Designing a minibinder for 26715_t:CDS:1 from Gigasporaceae

Target sequence: MDTNIAKLFQTVAASSDYNDAFMMYKKIKDEGNNDFKRQIKFKMGLHLLAGVGCYKNIAEGCKFIIEAGRLGLSDAIRWTKDHGNKDDYSAGEASKIFFR

Starting binder: VDDEAVEFLRRLLSARRSVRSSPRPDRRRNAREAIRSFRRLFRRFSGFSPELLRILRILADDLMEALEREVEEEEDDD

This is the structural model for those sequences.
């Protein structure tokens, strides 16, 4: 699967209610090839870390970001290097993505 | 093509929100209309890649099942 399909769902998510976006991601996270899956799981991880559109869950959020990195997503690997795993610093950085 | 997929997805999400938010007396009518609309639109989307269509069908089927469940519950209640 080419990268454009995952970006299409991300574009819709960006213009949708946060809960609707998270629920969409949750339904499709295991579909498609590894490139699709890793992009969706990274976004789900950010939602969970920030508690945006879902109940906040730092451990689960970090798990999804680690999975995205294991599948080869550079953004997820960089996220983990920059913000660490399973801590409030990573959650705070995720909140900045959704809130200015 | 990308614009059509975005619009289809926005309509899917909006329909789920509308049914969820509708007053109980109107849910049956809104759910039936949404189901008919999505069946018509889904039949017309032949320009998407097979992979995109497969993922869209998963989301549409999930929404349709939720909407049909709302319709059935309203009928059973009177």
């Amino acid at each position: 699967m080419d990268t454009n399909i995952a970006k299409l769902f991300q574009t819709v998510a960006a213009s949708s209610d946060y809960n609707d976006a998270f629920m969409m991601y949750k339904k499709i996270k295991d579909e498609g090839n590894n490139d699709f899956k890793r992009q969706i799981k990274f976004k789900m991880g950010l939602h969970l870390l920030a508690g945006v559109g879902c109940y906040k869950n730092i451990a689960e959020g970090c798990k999804f970001i680690i999975e995205a990195g294991r599948l080869g997503l550079s953004d997820a690997i960089r996220w983990t290097k920059d913000h660490g795993n399973k801590d409030d610093y990573s959650a705070g950085e995720a909140s900045k993505i959704f809130f200015r | 093509v990308d614009d059509e997929a975005v619009e289809f997805l926005r309509r899917l999400l909006s329909a789920r929100r509308s049914v969820r938010s509708s007053p109980r007396p109107d849910r049956r009518r809104n759910a039936r209309e949404a189901i008919r609309s999505f069946r018509r639109l889904f039949r017309r989307f032949s320009g998407f890649s097979p992979e995109l269509l497969r993922i869209l069908r998963i989301l549409a089927d999930d929404l349709m099942e939720a909407l049909e469940r709302e319709v059935e519950e309203e009928e059973d209640d009177d």

All structures and outcomes here are computed, with each effect inferred by comparing predicted interfaces rather than measured.

Problem: Does tyrosine in place of Asp62, in the binder's third helix, give better predicted affinity than the starting design has?

Solution: Yes, better predicted affinity. Asp62 forms a salt bridge with target Lys27. Tyrosine gives that up, but hydrogen-bonds to target Asp20 and lies against Asp20, Met23 and Met24. A ring with a polar tip seems to suit this mix of greasy and charged surface. This variant becomes the running best.

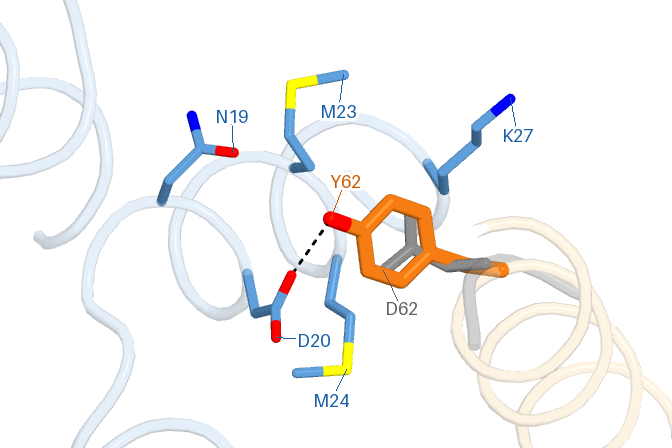
Tyrosine in place of Asp62 near target Asp20, Met23, Met24 and Lys27, with the old side chain gray, the new one orange and target residues blue. Throughout, dashed lines are the polar contacts of just the one model drawn; the text follows the consensus of the predictions, so the two can differ.

Problem: Would you keep or drop the variant with lysine in place of Arg20, in the binder's first helix?

Solution: Either way; predicted binding hardly shifts. Both side chains pair with target Asp17, so a flexible positive charge appears sufficient in this design. The running best retains arginine.

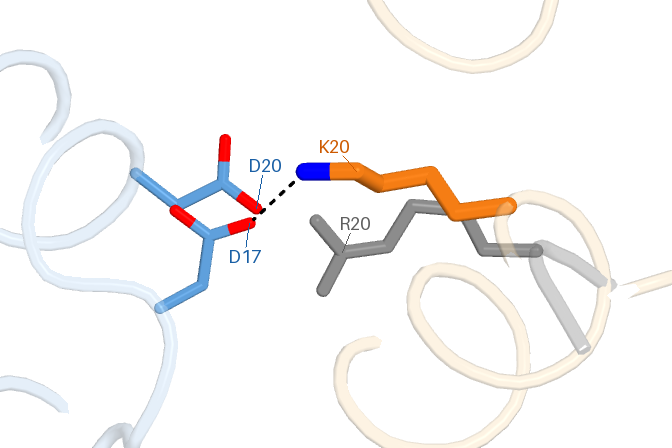
Lysine in place of Arg20, with target Asp17 and Asp20.

Problem: Explain what histidine in place of the binder's Arg20 does to predicted binding.

Solution: It impairs predicted binding. The salt bridge to target Asp17 disappears, histidine finds no lasting partner, and the binder shifts on the target. Shorter and mostly uncharged, histidine probably cannot do what arginine and lysine do here.

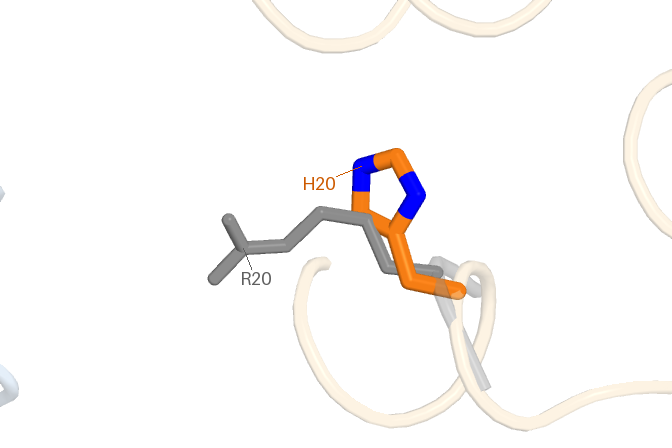
Histidine in place of Arg20, with no target residue close enough to draw.

Problem: Would arginine in place of Asp2, near the binder's N-terminus, plus lysine in place of Tyr62 be a step backward?

Solution: Yes, predicted binding worsens sharply. The variant has no reliable placement on the target, so its contacts cannot be read. Asp2 only grazes target Asn4, making the loss of Tyr62's packing and hydrogen bond the likelier cause, though the substitutions are not separated.

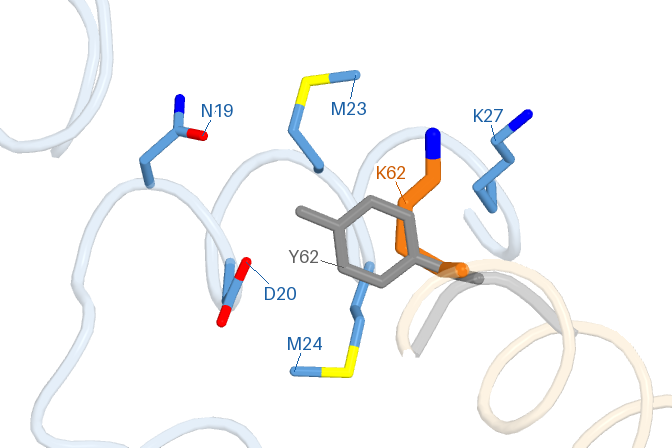
Lysine in place of Tyr62, laid onto the earlier pose near target Asp20, Met23 and Met24.

Problem: Do glutamine in place of Glu51 and glutamate in place of Leu63, both in the binder's third helix, give better predicted affinity than the running best has?

Solution: No, poorer predicted affinity. Glu51 touches target Ile5 and Gly32 and hydrogen-bonds to the Asn33 backbone; glutamine keeps only Gly32. Glu63 still meets target Met24, but puts a charge against a nonpolar side chain. Either change could be responsible.

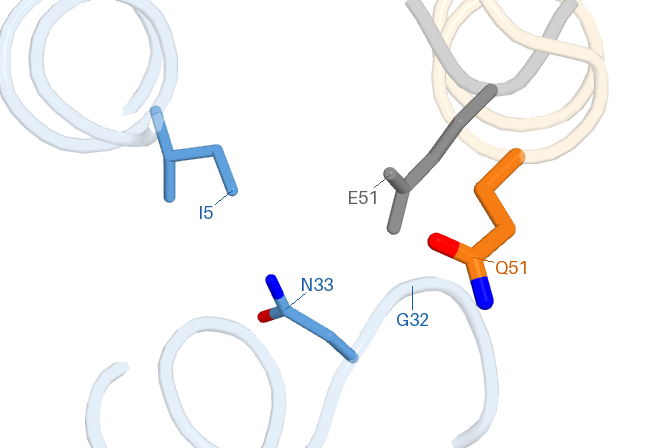
Glutamine in place of Glu51, with target Ile5, Gly32 and Asn33.

Problem: Would you keep or drop the variant with glutamate in place of Asp3, in the binder's first helix, and leucine in place of Tyr62?

Solution: Drop it; predicted binding suffers badly, and again no dependable pose emerges. Asp3 pairs with target Lys7, and glutamate preserves that charge, whereas leucine has neither tyrosine's ring nor its hydroxyl. Suspicion falls on position 62, without proof.

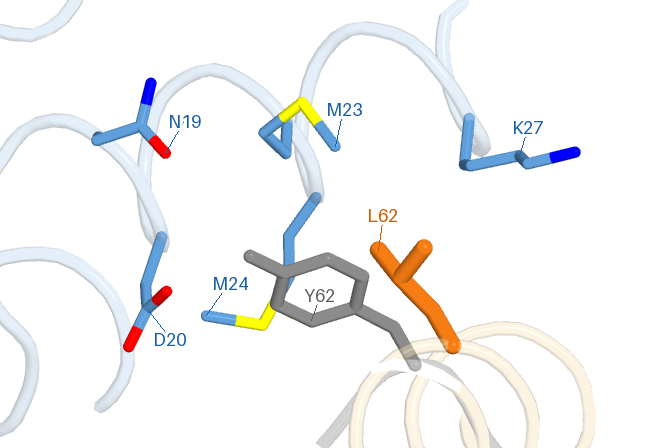
Leucine in place of Tyr62, with target Asp20, Met23 and Met24.

Problem: Explain what leucine in place of Arg10 and lysine in place of Leu13, both in the binder's first helix, do to predicted binding.

Solution: They impair predicted binding. Arg10 brushes target Thr11, while Leu10 makes no consistent contact. Leu13 lightly touches target Thr11, Ser15 and Met24, while lysine reaches only Ser15. Binder Leu52 and Leu56 also leave target Leu8, so these peripheral changes may disturb packing farther in.

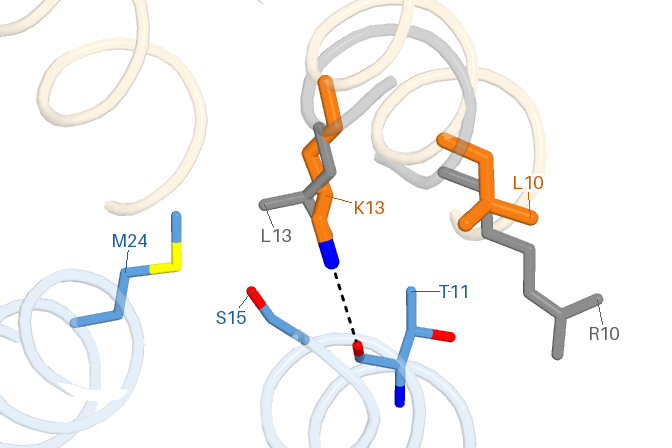
Leucine in place of Arg10 and lysine in place of Leu13, with target Thr11, Ser15 and Met24.

Problem: Would alanine in place of Val6, in the binder's first helix, and glutamate in place of Arg32, in its second, be a step backward?

Solution: No, a predicted step forward. Alanine rests on target Lys7 as valine does, and position 32 stays off the interface. Binder Ala5 now meets target Leu8, and Ile55 meets target Ile28. The helices may settle more snugly, but neither substitution can be credited alone. Both enter the running best.

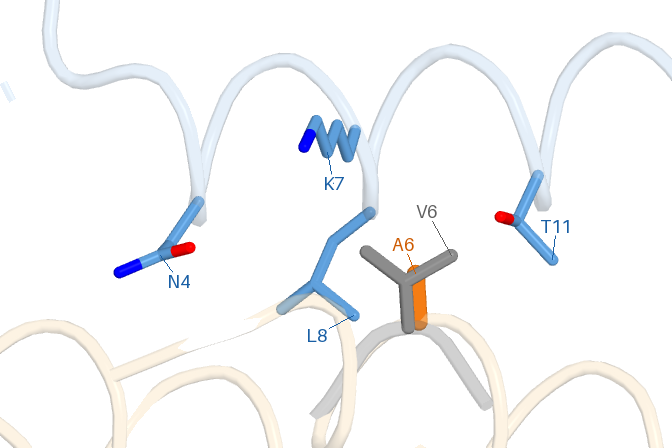
Alanine in place of Val6, with target Asn4, Lys7, Leu8 and Thr11.

Problem: Does valine in place of the binder's Glu51 give better predicted affinity than the running best has?

Solution: No, poorer predicted affinity. Glu51 sits near the like charge of target Asp2, but packs against target Ile5 and Gly32, which valine only skims. The lost reach apparently outweighs any relief from repulsion.

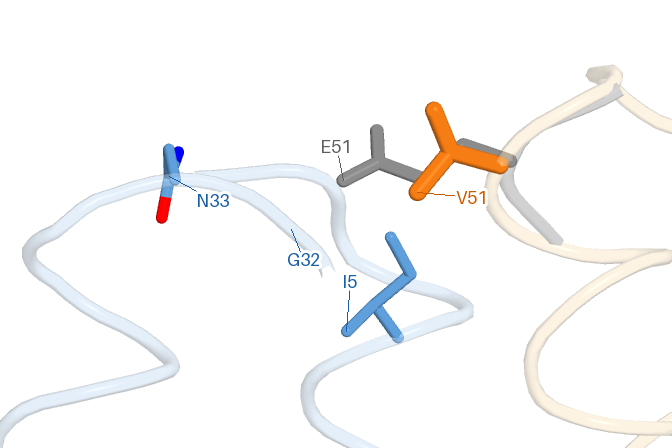
Valine in place of Glu51, with target Ile5, Gly32 and Asn33.

Problem: Would you keep or drop the variant with alanine in place of the binder's Asp2 and leucine in place of Ile58, in its third helix?

Solution: Drop it; predicted binding suffers. Position 2 makes only glancing contacts either way. Ile58 lies against target Lys27, Ile28 and Glu31, and leucine loses Lys27. Its different branching may fit less well, although the alanine could contribute.

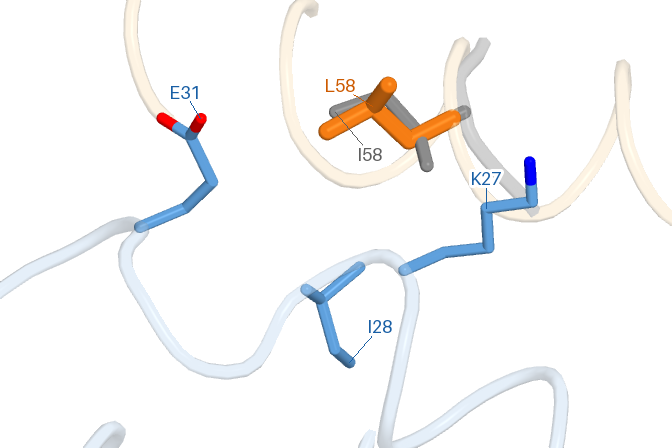
Leucine in place of Ile58, with target Lys27, Ile28 and Glu31.

Problem: Explain what asparagine in place of Ser49, in the loop before the binder's third helix, does to predicted binding.

Solution: It impairs predicted binding. Serine just brushes target Asp2. Asparagine settles against target Met1, but binder Ile55 loses target Ile28. A contact at the target's very end may be poor compensation for nonpolar packing in the middle.

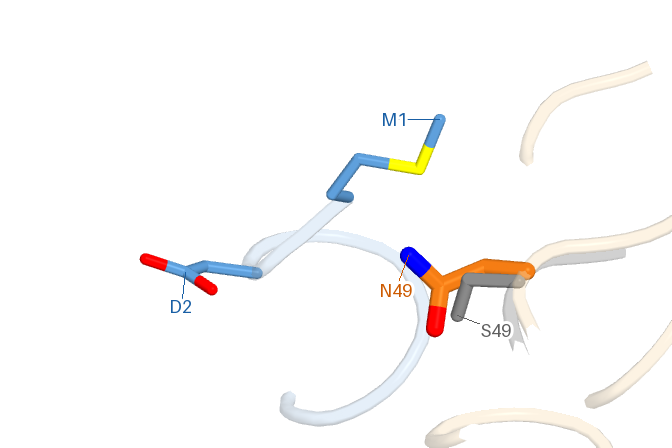
Asparagine in place of Ser49, with target Met1 and Asp2.

Problem: Would isoleucine in place of Leu9, in the binder's first helix, and alanine in place of Ser49 be a step backward?

Solution: Yes, predicted binding worsens. Isoleucine keeps leucine's contacts with target Leu8 and Thr11, and alanine loses serine's faint touch on target Asp2. Binder Arg10 gains a hydrogen bond to target Thr11, but binder Asp3, Arg16 and Leu56 lose target Lys7, Asp20 and Leu8, respectively. These scattered losses may matter, though which substitution causes them is unclear.

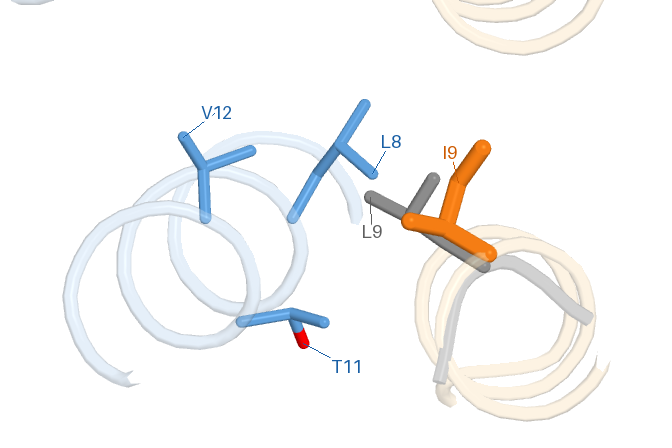
Isoleucine in place of Leu9, with target Leu8, Thr11 and Val12.

Problem: Do asparagine in place of Val1, at the binder's tip, and tryptophan in place of Leu59, in its third helix, give better predicted affinity than the running best has?

Solution: Yes, better predicted affinity. Leu59 touches target Met24 and Ile28. Tryptophan keeps these, adds Leu8, Phe9, Val12 and Phe36, and hydrogen-bonds to the Met24 backbone. Binder Arg17 and Arg20 also gain salt bridges to target Asp17 and Asp20, respectively. Position 1 merely loses a slight touch on target Asn4, so the large ring filling a hydrophobic pocket is the likely, though not isolated, cause. Both substitutions join the running best.

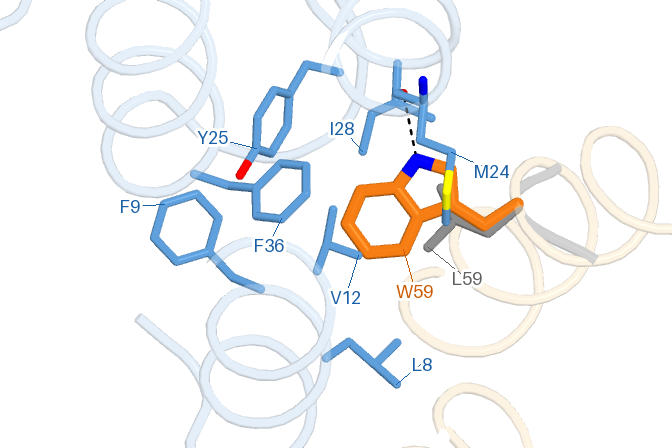
Tryptophan in place of Leu59, among target Leu8, Phe9, Val12, Met24, Ile28 and Phe36.

Problem: Would you keep or drop the variant with alanine in place of the binder's Asp2 and leucine in place of its Trp59?

Solution: Drop it; predicted binding suffers greatly. Ala2 packs against target Asn4, but position 59 retreats to target Met24 and Ile28 and loses its hydrogen bond. Binder Arg17 also lets go of target Asp17. This supports tryptophan's importance, although alanine again clouds the comparison.

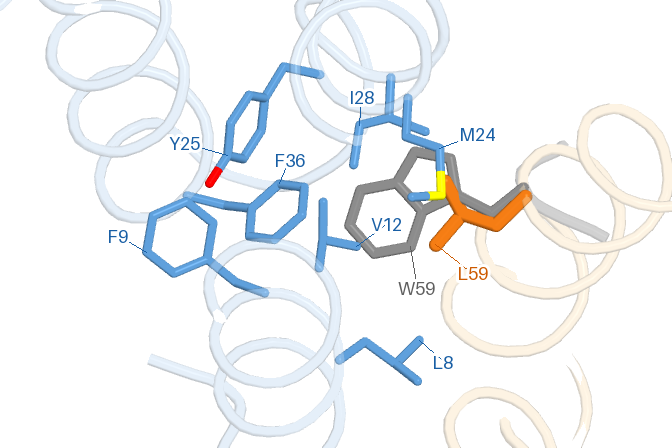
Leucine in place of Trp59, among target Leu8, Phe9, Val12, Met24, Ile28 and Phe36.

Problem: Explain what valine in place of the binder's Leu13 does to predicted binding.

Solution: It severely impairs predicted binding. Leucine grazes target Thr11, Ser15, Asp17 and Met24; valine packs only against Ser15. The bridge from binder Arg17 to target Asp17 goes, and binder Glu51 and Leu52 leave target Ile5. Valine is shorter and less comfortable in helices, which might alter how the binder sits.

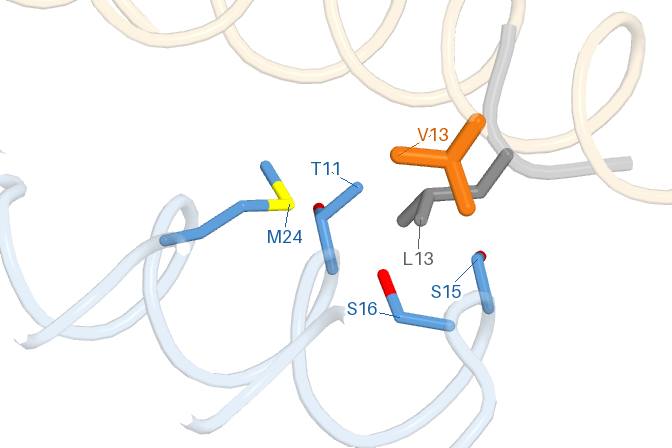
Valine in place of Leu13, with target Thr11, Ser15, Ser16 and Met24.

Problem: Would phenylalanine in place of the binder's Leu9 and proline in place of its Ile58 be a step backward?

Solution: Yes, predicted binding worsens greatly. Phenylalanine adds target Val12 and Met24 to leucine's contacts, but proline keeps only target Ile28, and binder Trp59 loses target Phe36. Proline may distort the helix right beside the tryptophan, or the new ring may crowd it.

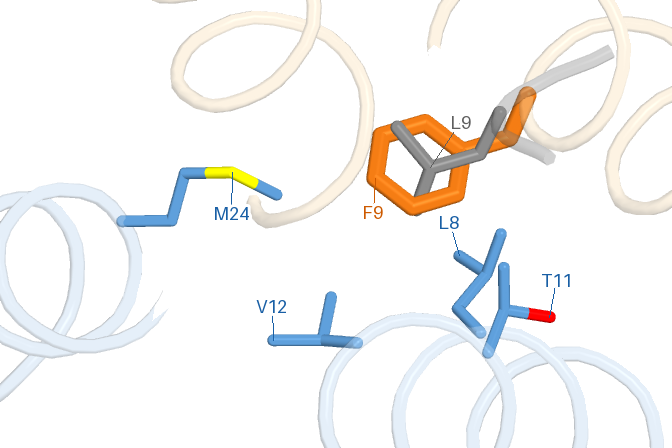
Phenylalanine in place of Leu9, with target Leu8, Thr11, Val12 and Met24.

Problem: Does leucine in place of the binder's Ile58, on its own, give better predicted affinity than the running best has?

Solution: No, far poorer predicted affinity. Both residues touch target Lys27, Ile28 and Glu31, so local contacts do not explain it. Farther away, binder Arg17 loses target Asp17 and binder Glu51 loses target Ile5. Isoleucine's shape may help hold the pose.

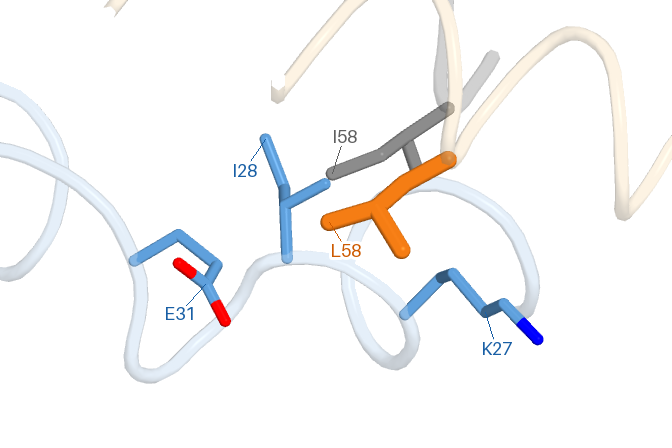
Leucine in place of Ile58, with target Lys27, Ile28 and Glu31.

Problem: With Trp59 now present, would you keep or drop the variant with lysine in place of the binder's Arg20?

Solution: Drop it; predicted binding suffers heavily. Arg20 now bridges both target Asp17 and Asp20, while lysine holds only Asp17, and binder Arg17's bridge vanishes too. Arginine's broad charged tip can span neighboring carboxylates, which may explain why the swap was harmless when Arg20 paired with Asp17 alone.

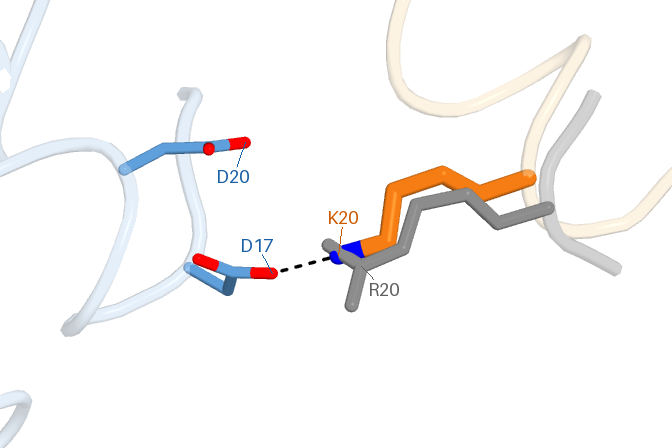
Lysine in place of Arg20, with target Asp17 and Asp20.

Problem: Explain what tyrosine in place of Ser21, in the binder's first helix, does to predicted binding.

Solution: It strongly impairs predicted binding. Neither residue maintains contact with the target, so there is no direct explanation. Binder Arg17 again loses target Asp17, and binder Glu51 loses target Ile5. Such losses recur across unrelated substitutions, suggesting an easily disturbed pose.

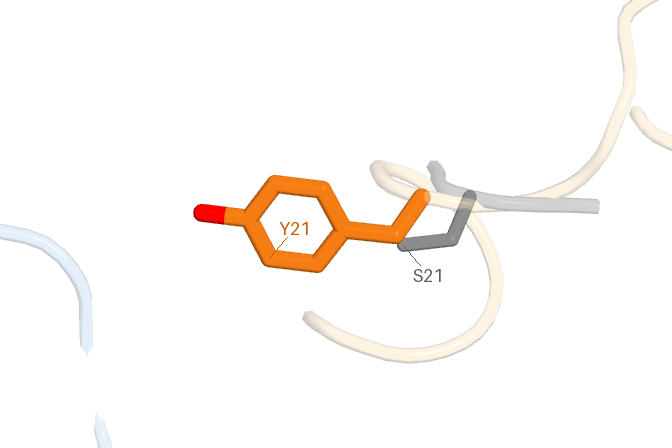
Tyrosine in place of Ser21, with no target residue close enough to draw.

The best design overall carries Asn1, Ala6, Glu32, Trp59 and Tyr62. It is predicted to bind far better than the starting design, with a confidently modelled interface.

Final binder: NDDEAAEFLRRLLSARRSVRSSPRPDRRRNAEEAIRSFRRLFRRFSGFSPELLRILRIWADYLMEALEREVEEEEDDD

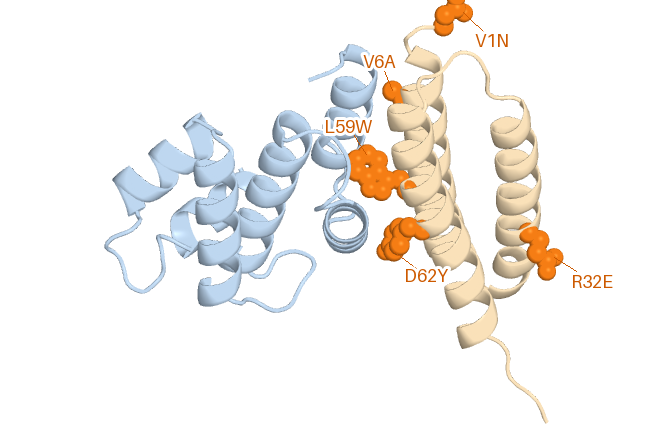
The final complex, with the target pale blue, the binder pale orange and side chains that differ from the start as orange spheres.

The predictions favor a binder whose third helix covers the target's hydrophobic face. That means tryptophan at 59 in the pocket around target Phe9, Met24 and Phe36, tyrosine at 62 by target Asp20 and Met23, and isoleucine at 58 over target Ile28. Binder Leu52, Ile55, Leu56 and Leu63 supply the surrounding nonpolar packing, and Glu51 reaches target Ile5 and the Asn33 backbone.

On the binder's first helix, they favor leucines at 9 and 13 and complementary charges at either end: Asp3 for target Lys7, and Arg16, Arg17 and Arg20 for target Asp17 and Asp20. They argue against shrinking binder positions 13, 51 or 59, replacing Tyr62, or enlarging Ser21 or Ser49. Even conservative swaps at Ile58 and Arg20 are predicted to be costly in the final design.